The target is a MerR family transcriptional regulator from Gammaproteobacteria.

Target sequence: MSEQRPPIEAIDVEEPEALTLYQVCSILELRTEVVCEWVAEGVVQPSGKRLGEWRFAPGQIVRARRARRLQRDLELNTESLPLVLDLLGELEQLRARLRLFEKRFLE

Starting nanobody, numbered sequentially rather than by an antibody scheme: QVQLQESGGGLVQAGGSLRLSCAASGSITDLDVMTWYRQAPGKQREWVATMYDADFIQYASSVEGRFTLSRDNAKNTVYLQMNSLKPEDTAVYYCNLLLYIQGYWGQGTQVTVSS

Here is the predicted structure of the unmutated complex.
């Protein structure tokens, strides 16, 4: 159920621009081919249907940095990265749920 | 567990300056994507600025040229330097850290700019 929104005086039209492929490659210091492979394998998931239209939300930058670290440190092939990233994400979610549970029982 | 602590807020005259800090502590090795938001009473939360790294920062048009983000990685702290402050900048300022898949929020710091 959505609540009534505040009056129109709210300034809500400007949001950060999602990043282009060029910007992502620059930030990560990765070649275009690597990022394209990562999109194809599901390591990162931009919006947009074509390479020039891809837009990456901030969370995808964080995910990409983690993927880079994992690949470097564990020498994982690209095909394994989505599974490892998803397992780590699930682990973090479970830990967060556990902390909420513990907080409730300590009150 | 990661904790964020904002500081540096206060009351300032229009045209003045403040520097906000957002310090990250706990189980953290590096900062990642840091974003500042602000919220005035009765208004939606408004994006202010996002830092992806020291050389890639985005600012909202209402603050560009007046506000500057920087970071001190040794202290796990991000700074928001606010110059030429206006009454319209009055709000609670929140920092947000995206680290891995989780977003962490601070409790906010009040900035009040008087005429």

All structures and binding effects described here are computed predictions, not experimental measurements.

## Trial 1: Ile101Thr

Once Ile101Thr is introduced into CDR3, the nanobody is predicted to bind more tightly. Isoleucine lies against target Gly89 and Gln93; threonine keeps the Gly89 contact and hydrogen-bonds to target Glu92. Its smaller size or its hydroxyl may suit this polar helix face. The variant becomes the parent sequence, on which further edits are made.

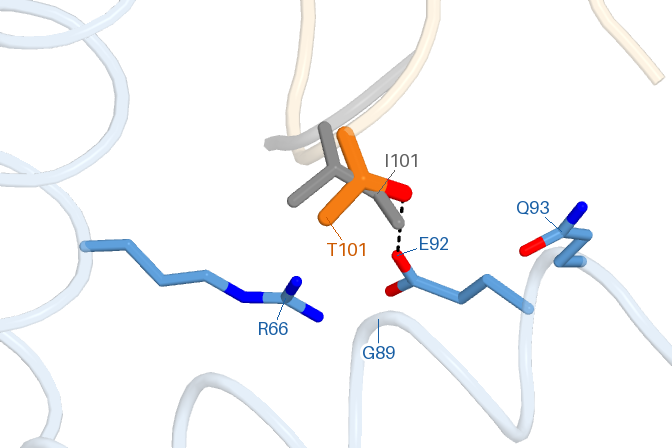
Ile101Thr near target Gly89, Glu92 and Gln93, with the old side chain gray, the new one orange and target residues blue. Only one of the repeated predictions is pictured each time, with dashes for its possible hydrogen bonds; the description keeps to bonds found in a majority of the models.

## Trial 2: Val33Ile, Tyr52His, Asp53Glu, Tyr100Asp

Due to Val33Ile, Tyr52His, Asp53Glu and Tyr100Asp, the modelled interaction is undermined. Ile33 and Glu53 gain contacts, but His52 retains only target Ile27, giving up Leu19, Pro58, Ile61 and Arg65. Asp100 forms a salt bridge with target Arg66 but sits near the like-charged Glu92, which loses its bond to binder Thr101. No single edit can be blamed, and none is kept.

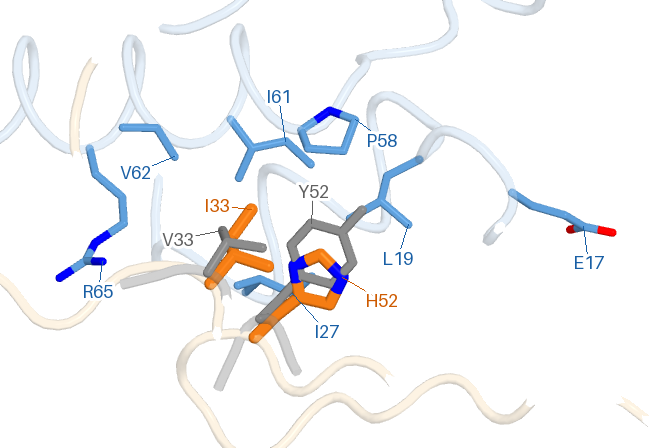
Tyr52His and Val33Ile with target Leu19, Ile27, Pro58, Ile61 and Val62.

## Trial 3: Leu98Glu

With Leu98Glu introduced in CDR3, predicted affinity falls. Leucine covers target Pro58 and Val62, whereas glutamate only grazes Val62, and the binder's Asp53 salt bridge and Thr101 hydrogen bond disappear. A charge probably suits this nonpolar patch poorly, and leucine stays.

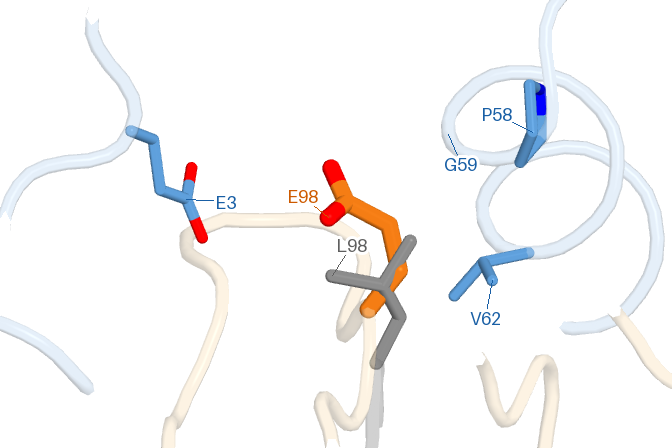
Leu98Glu beside target Pro58 and Val62.

## Trial 4: Tyr59Phe

Once Tyr59Phe is introduced in CDR2, predicted binding is neither tighter nor weaker. Neither ring makes lasting contact with the target, so the hydroxyl probably contributes little. The parent sequence is unchanged.

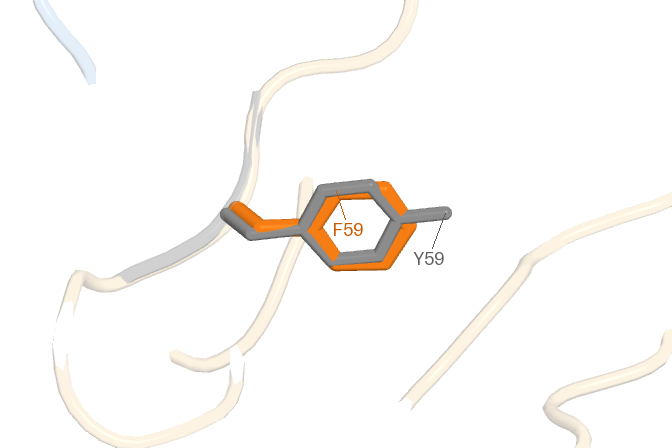
Tyr59Phe, with no target residue close enough to draw.

## Trial 5: Tyr52Thr

Due to Tyr52Thr in CDR2, the predicted interaction is severely undermined. Tyrosine rests on target Leu19, Ile27, Pro58 and Ile61 and makes a backbone hydrogen bond with Arg65. Threonine is probably too short to fill this hydrophobic site, though the variant cannot be reliably placed on the target. Tyrosine stays.

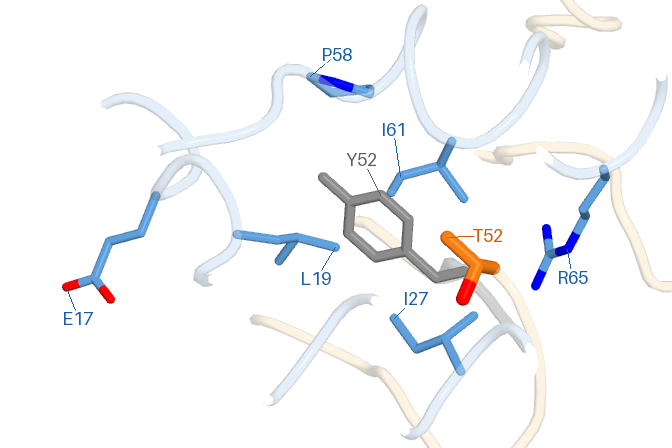
Tyr52Thr laid onto the parent's pose, near target Leu19, Ile27, Pro58 and Ile61.

## Trial 6: Tyr100Phe, Gln102Phe

With Tyr100Phe and Gln102Phe introduced in CDR3, predicted affinity rises. Tyr100 contacts target Arg66 and Glu92; Phe100 instead nestles among Arg63, Arg66, Leu85, Leu88 and Gly89, perhaps because a ring without a hydroxyl is easier to bury. Phe102 lies against target Glu92, Gln93 and Ala96, which glutamine only brushes, and binder Thr101 settles against Glu92 and Gln93. The edits share the credit and both enter the parent sequence.

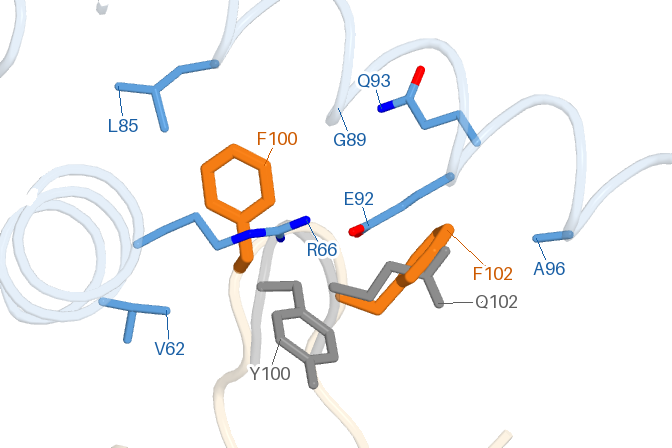
Tyr100Phe and Gln102Phe with target Arg66, Leu85, Glu92, Gln93 and Ala96.

## Trial 7: Phe100Ala

Once Phe100Ala is introduced, the nanobody becomes a weaker binder in the model. Alanine only skims target Val62, Arg66 and Glu92 and cannot reach Leu85 or Leu88, while binder Thr101 loses its packing. The ring appears to both fill a pocket and steady the loop, and it is retained.

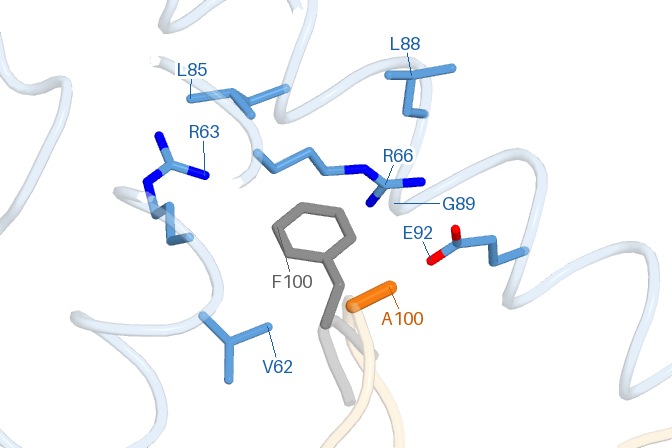
Phe100Ala near target Arg63, Arg66, Leu85 and Leu88.

## Trial 8: Thr101Val

Due to Thr101Val, predicted binding neither gains nor suffers. Valine keeps contact with target Gln93 but gives up Glu92, while binder Gln44 picks up target Val13. The hydrogen bond thus seems dispensable here, and compact size may matter more. Threonine stays.

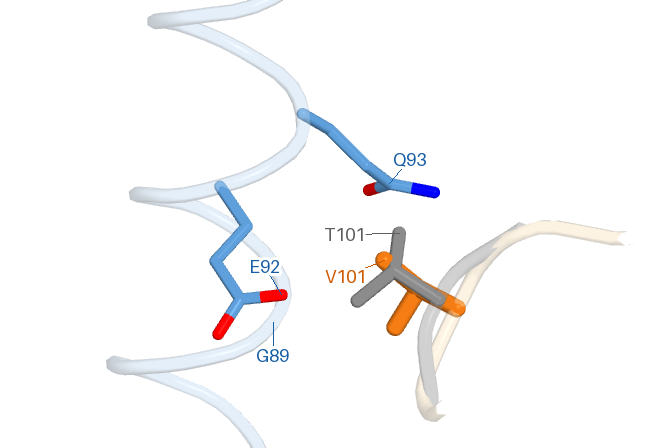
Thr101Val beside target Glu92 and Gln93.

## Trial 9: Asp32Leu

With Asp32Leu introduced in CDR1, computed affinity falls. Aspartate touches target Val62 and forms a salt bridge with Arg65; leucine makes only a backbone hydrogen bond with Arg65. A greasy side chain may be a poor neighbour for that charged group. The edit is dropped.

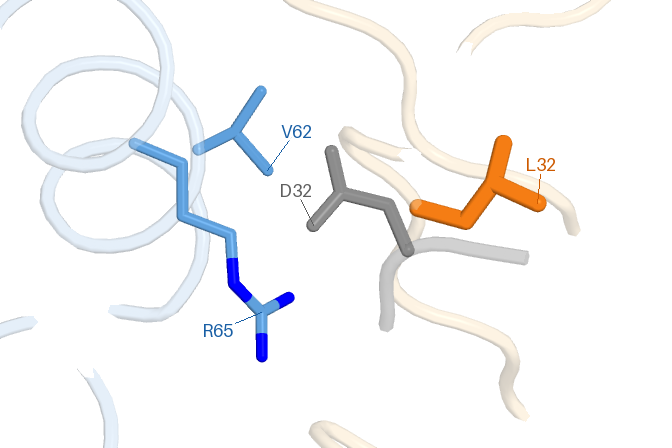
Asp32Leu beside target Val62 and Arg65.

## Trial 10: Tyr52Lys, Leu98Phe

Once Tyr52Lys and Leu98Phe are introduced, the nanobody is predicted to bind far more weakly. Both original residues cover the hydrophobic surface around target Pro58. Lysine would bring charge there and phenylalanine extra bulk, but no dependable pose emerges to separate their effects. Neither is kept.

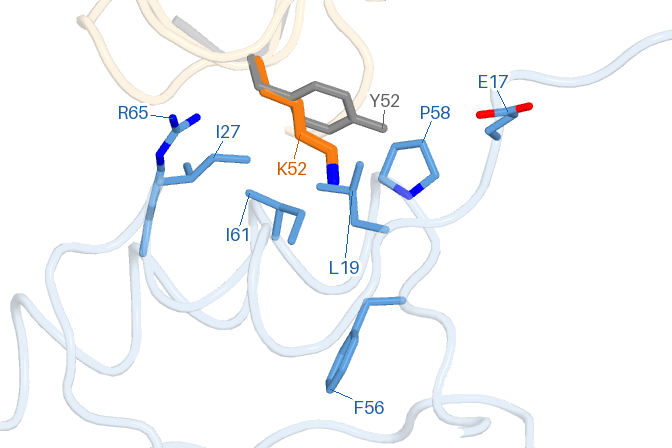
Tyr52Lys laid onto the parent's pose, near target Leu19, Pro58, Ile61 and Arg65.

## Trial 11: Asp32Trp, Phe100Tyr

Due to Asp32Trp and Phe100Tyr, the predicted interaction is undermined. Trp32 hardly reaches target Arg65, and Tyr100 returns to Arg66 and Glu92, away from the target's leucines. The pose shifts, bringing binder Leu31 against target Arg65 and loosening binder Thr101. Either edit could be responsible, and both are dropped.

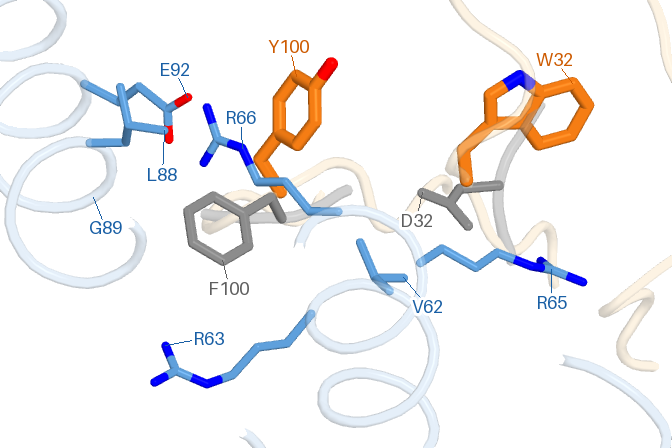
Phe100Tyr and Asp32Trp with target Arg65, Arg66, Leu88 and Glu92.

## Trial 12: Phe100Val

With Phe100Val introduced, modelled affinity falls. Valine contacts target Val62 and Arg66 but misses Arg63, Leu85, Leu88 and Gly89. As with alanine, hydrophobicity without reach seems insufficient, so phenylalanine stays.

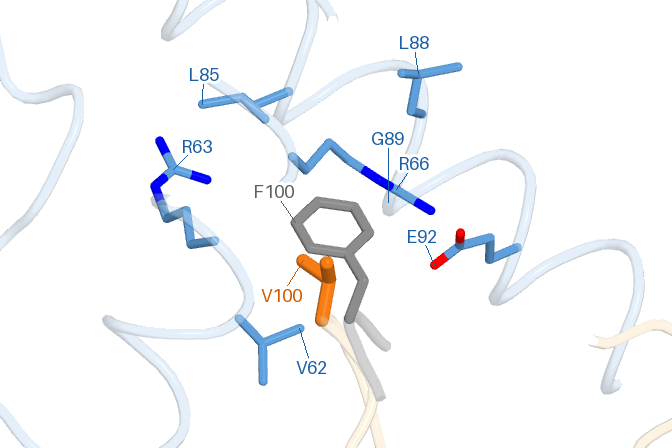
Phe100Val near target Val62, Arg66, Leu85 and Leu88.

## Trial 13: Thr50Ser, Leu98Ile, Phe100Gln, Phe102Arg

Once Thr50Ser, Leu98Ile, Phe100Gln and Phe102Arg are introduced, predicted binding is much weaker. Ser50, like threonine, only brushes target Pro16, and Ile98 loses target Pro58. Gln100 hydrogen-bonds to target Arg66 and the Leu85 backbone, but Arg102 scarcely meets the target, the pose moves and binder Thr101 loses its contacts. The new bonds apparently cannot replace the lost packing, and all four edits are discarded.

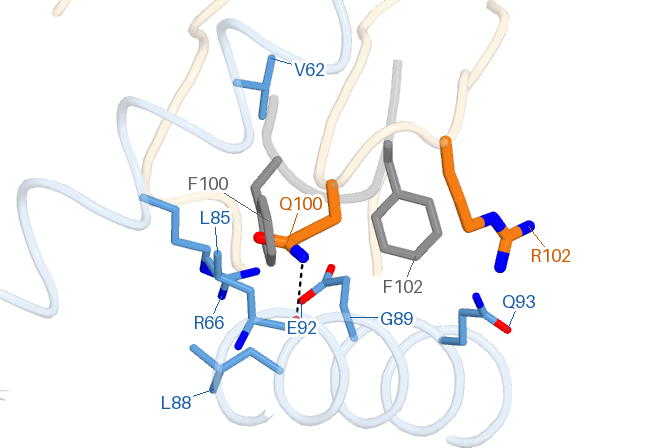
Phe100Gln and Phe102Arg with target Arg66, Leu85, Glu92 and Gln93.

## Trial 14: Tyr52Arg

Due to Tyr52Arg, the computed interaction is badly undermined, and no trustworthy binding geometry is found. Arginine has length, but would put a positive charge among target Leu19, Pro58 and Ile61, near Arg65. The site seems to need a large uncharged ring, and tyrosine stays.

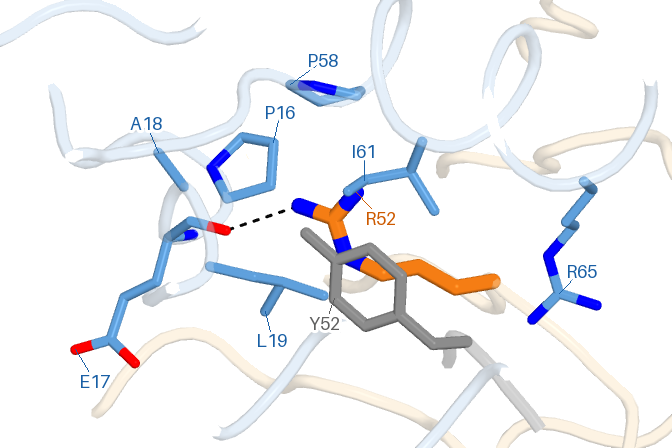
Tyr52Arg near target Leu19, Pro58, Ile61 and Arg65.

## Trial 15: Thr50Arg, Phe102Leu

With Thr50Arg and Phe102Leu introduced, predicted affinity holds steady. Arg50 reaches target Pro58, and Leu102 keeps Glu92 and Ala96 but not Gln93. Binder Thr101 gains backbone hydrogen bonds, while binder Trp47 loses target Glu14 and Glu15. Gains and losses may cancel, and the parent sequence is unchanged.

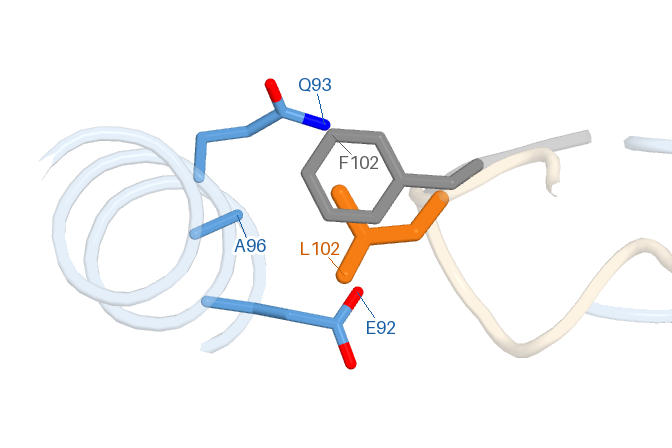
Phe102Leu beside target Glu92, Gln93 and Ala96.

## Trial 16: Phe56Met

Once Phe56Met is introduced in CDR2, the nanobody becomes a tighter binder in the model. Both side chains contact target Leu19, Gln23 and Ile27, but flexible methionine may let its neighbours settle. Binder Tyr52 gains a hydrogen bond to the target's Glu17 backbone, and binder Asp53 takes over its contact with Ile27. Met56 joins the parent sequence.

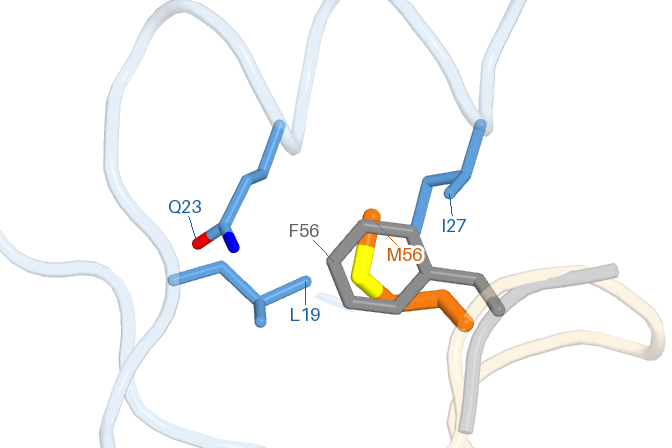
Phe56Met against target Leu19, Gln23 and Ile27.

## Trial 17: Asp32Asn

Due to Asp32Asn, the predicted interaction is essentially undisturbed. Asparagine loses target Val62 and the salt bridge with Arg65, which it now only grazes. Set beside the leucine result, this suggests that being small and polar matters more here than charge. The edit is not carried forward from this trial.

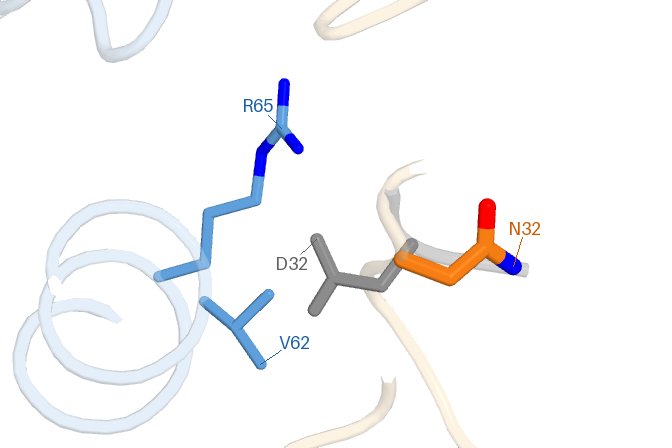
Asp32Asn beside target Val62 and Arg65.

## Trial 18: Thr29Trp, Asp32Asn, Leu99Ala, Gly103Ser

With Thr29Trp, Asp32Asn, Leu99Ala and Gly103Ser introduced, predicted affinity rises. Binder positions 29 and 103 make no sustained target contact before or after, and position 99 stays at the edge of target Val62. Asn32 trades the salt bridge for a backbone hydrogen bond with target Arg65. Binder Val33 gains target Ile61, while binder Phe100 loses Gly89. These contacts do not explain the gain. All four edits enter the parent sequence.

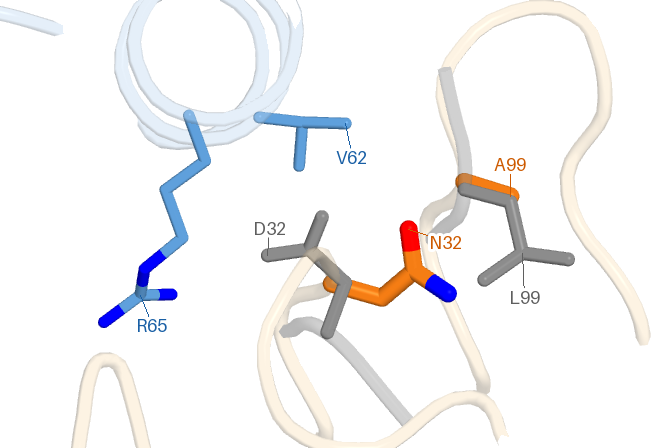
Asp32Asn and Leu99Ala near target Val62 and Arg65.

## Trial 19: Gln58Tyr, Ala99Trp

Once Gln58Tyr and Ala99Trp are introduced, predicted binding is far weaker. Tyr58 gives up glutamine's hydrogen bond to the target's Glu17 backbone, though it reaches Leu19 and bonds to Gln23. Trp99 only brushes target Arg66. Binder Thr101 gains bonds to target Gln93, but binder Ser61, Leu98 and Phe100 lose contacts with target Glu14, Val62 and Arg63, respectively. Added bulk may disturb the fit, and neither edit is kept.

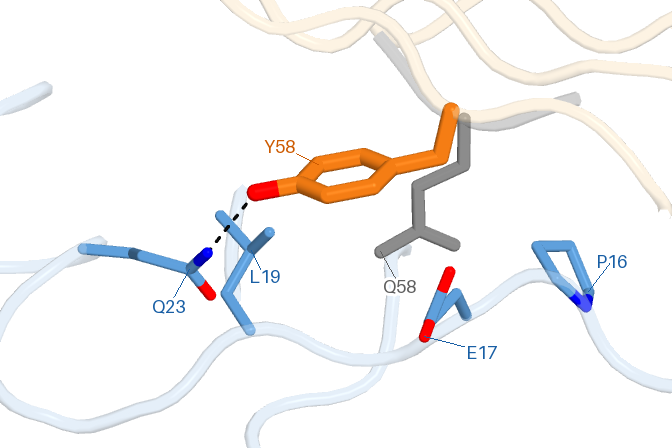
Gln58Tyr near target Glu17, Leu19 and Gln23.

## The final design and what the target wants

The best design comes from trial 18. It carries Thr29Trp, Asp32Asn, Phe56Met, Leu99Ala, Tyr100Phe, Ile101Thr, Gln102Phe and Gly103Ser, and is predicted to bind far better than the start, with a confidently modelled interface.

Final sequence: QVQLQESGGGLVQAGGSLRLSCAASGSIWDLNVMTWYRQAPGKQREWVATMYDADMIQYASSVEGRFTLSRDNAKNTVYLQMNSLKPEDTAVYYCNLLAFTFSYWGQGTQVTVSS

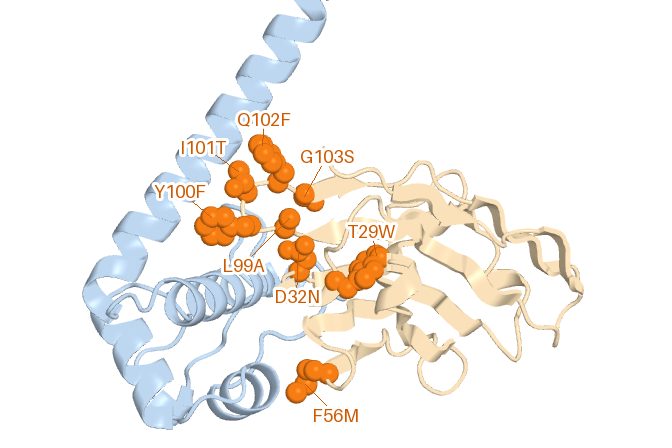
The final complex, with the target pale blue, the binder pale orange and side chains that differ from the start as orange spheres.

The predictions favor two aromatic anchors on the binder: Tyr52 against target Leu19, Pro58 and Ile61, and Phe100 among target Arg63, Arg66, Leu85 and Leu88. Around them, they favor leucine at 98 over target Pro58 and Val62, and flexible methionine at 56. Along the target's Glu92 helix, compact threonine or valine suits binder position 101, and a sizeable hydrophobic residue appears to suit 102.

Near target Arg65, the predictions favor a small polar residue at binder position 32. The final model also retains binder Asp53 paired with Arg65, and binder Trp47, Gln58 and Ser61 along the target loop from Glu14 to Glu17. They disfavor shrinking either anchor, placing charge at 52 or 98, putting a greasy side chain at 32, and enlarging 58 and 99 together.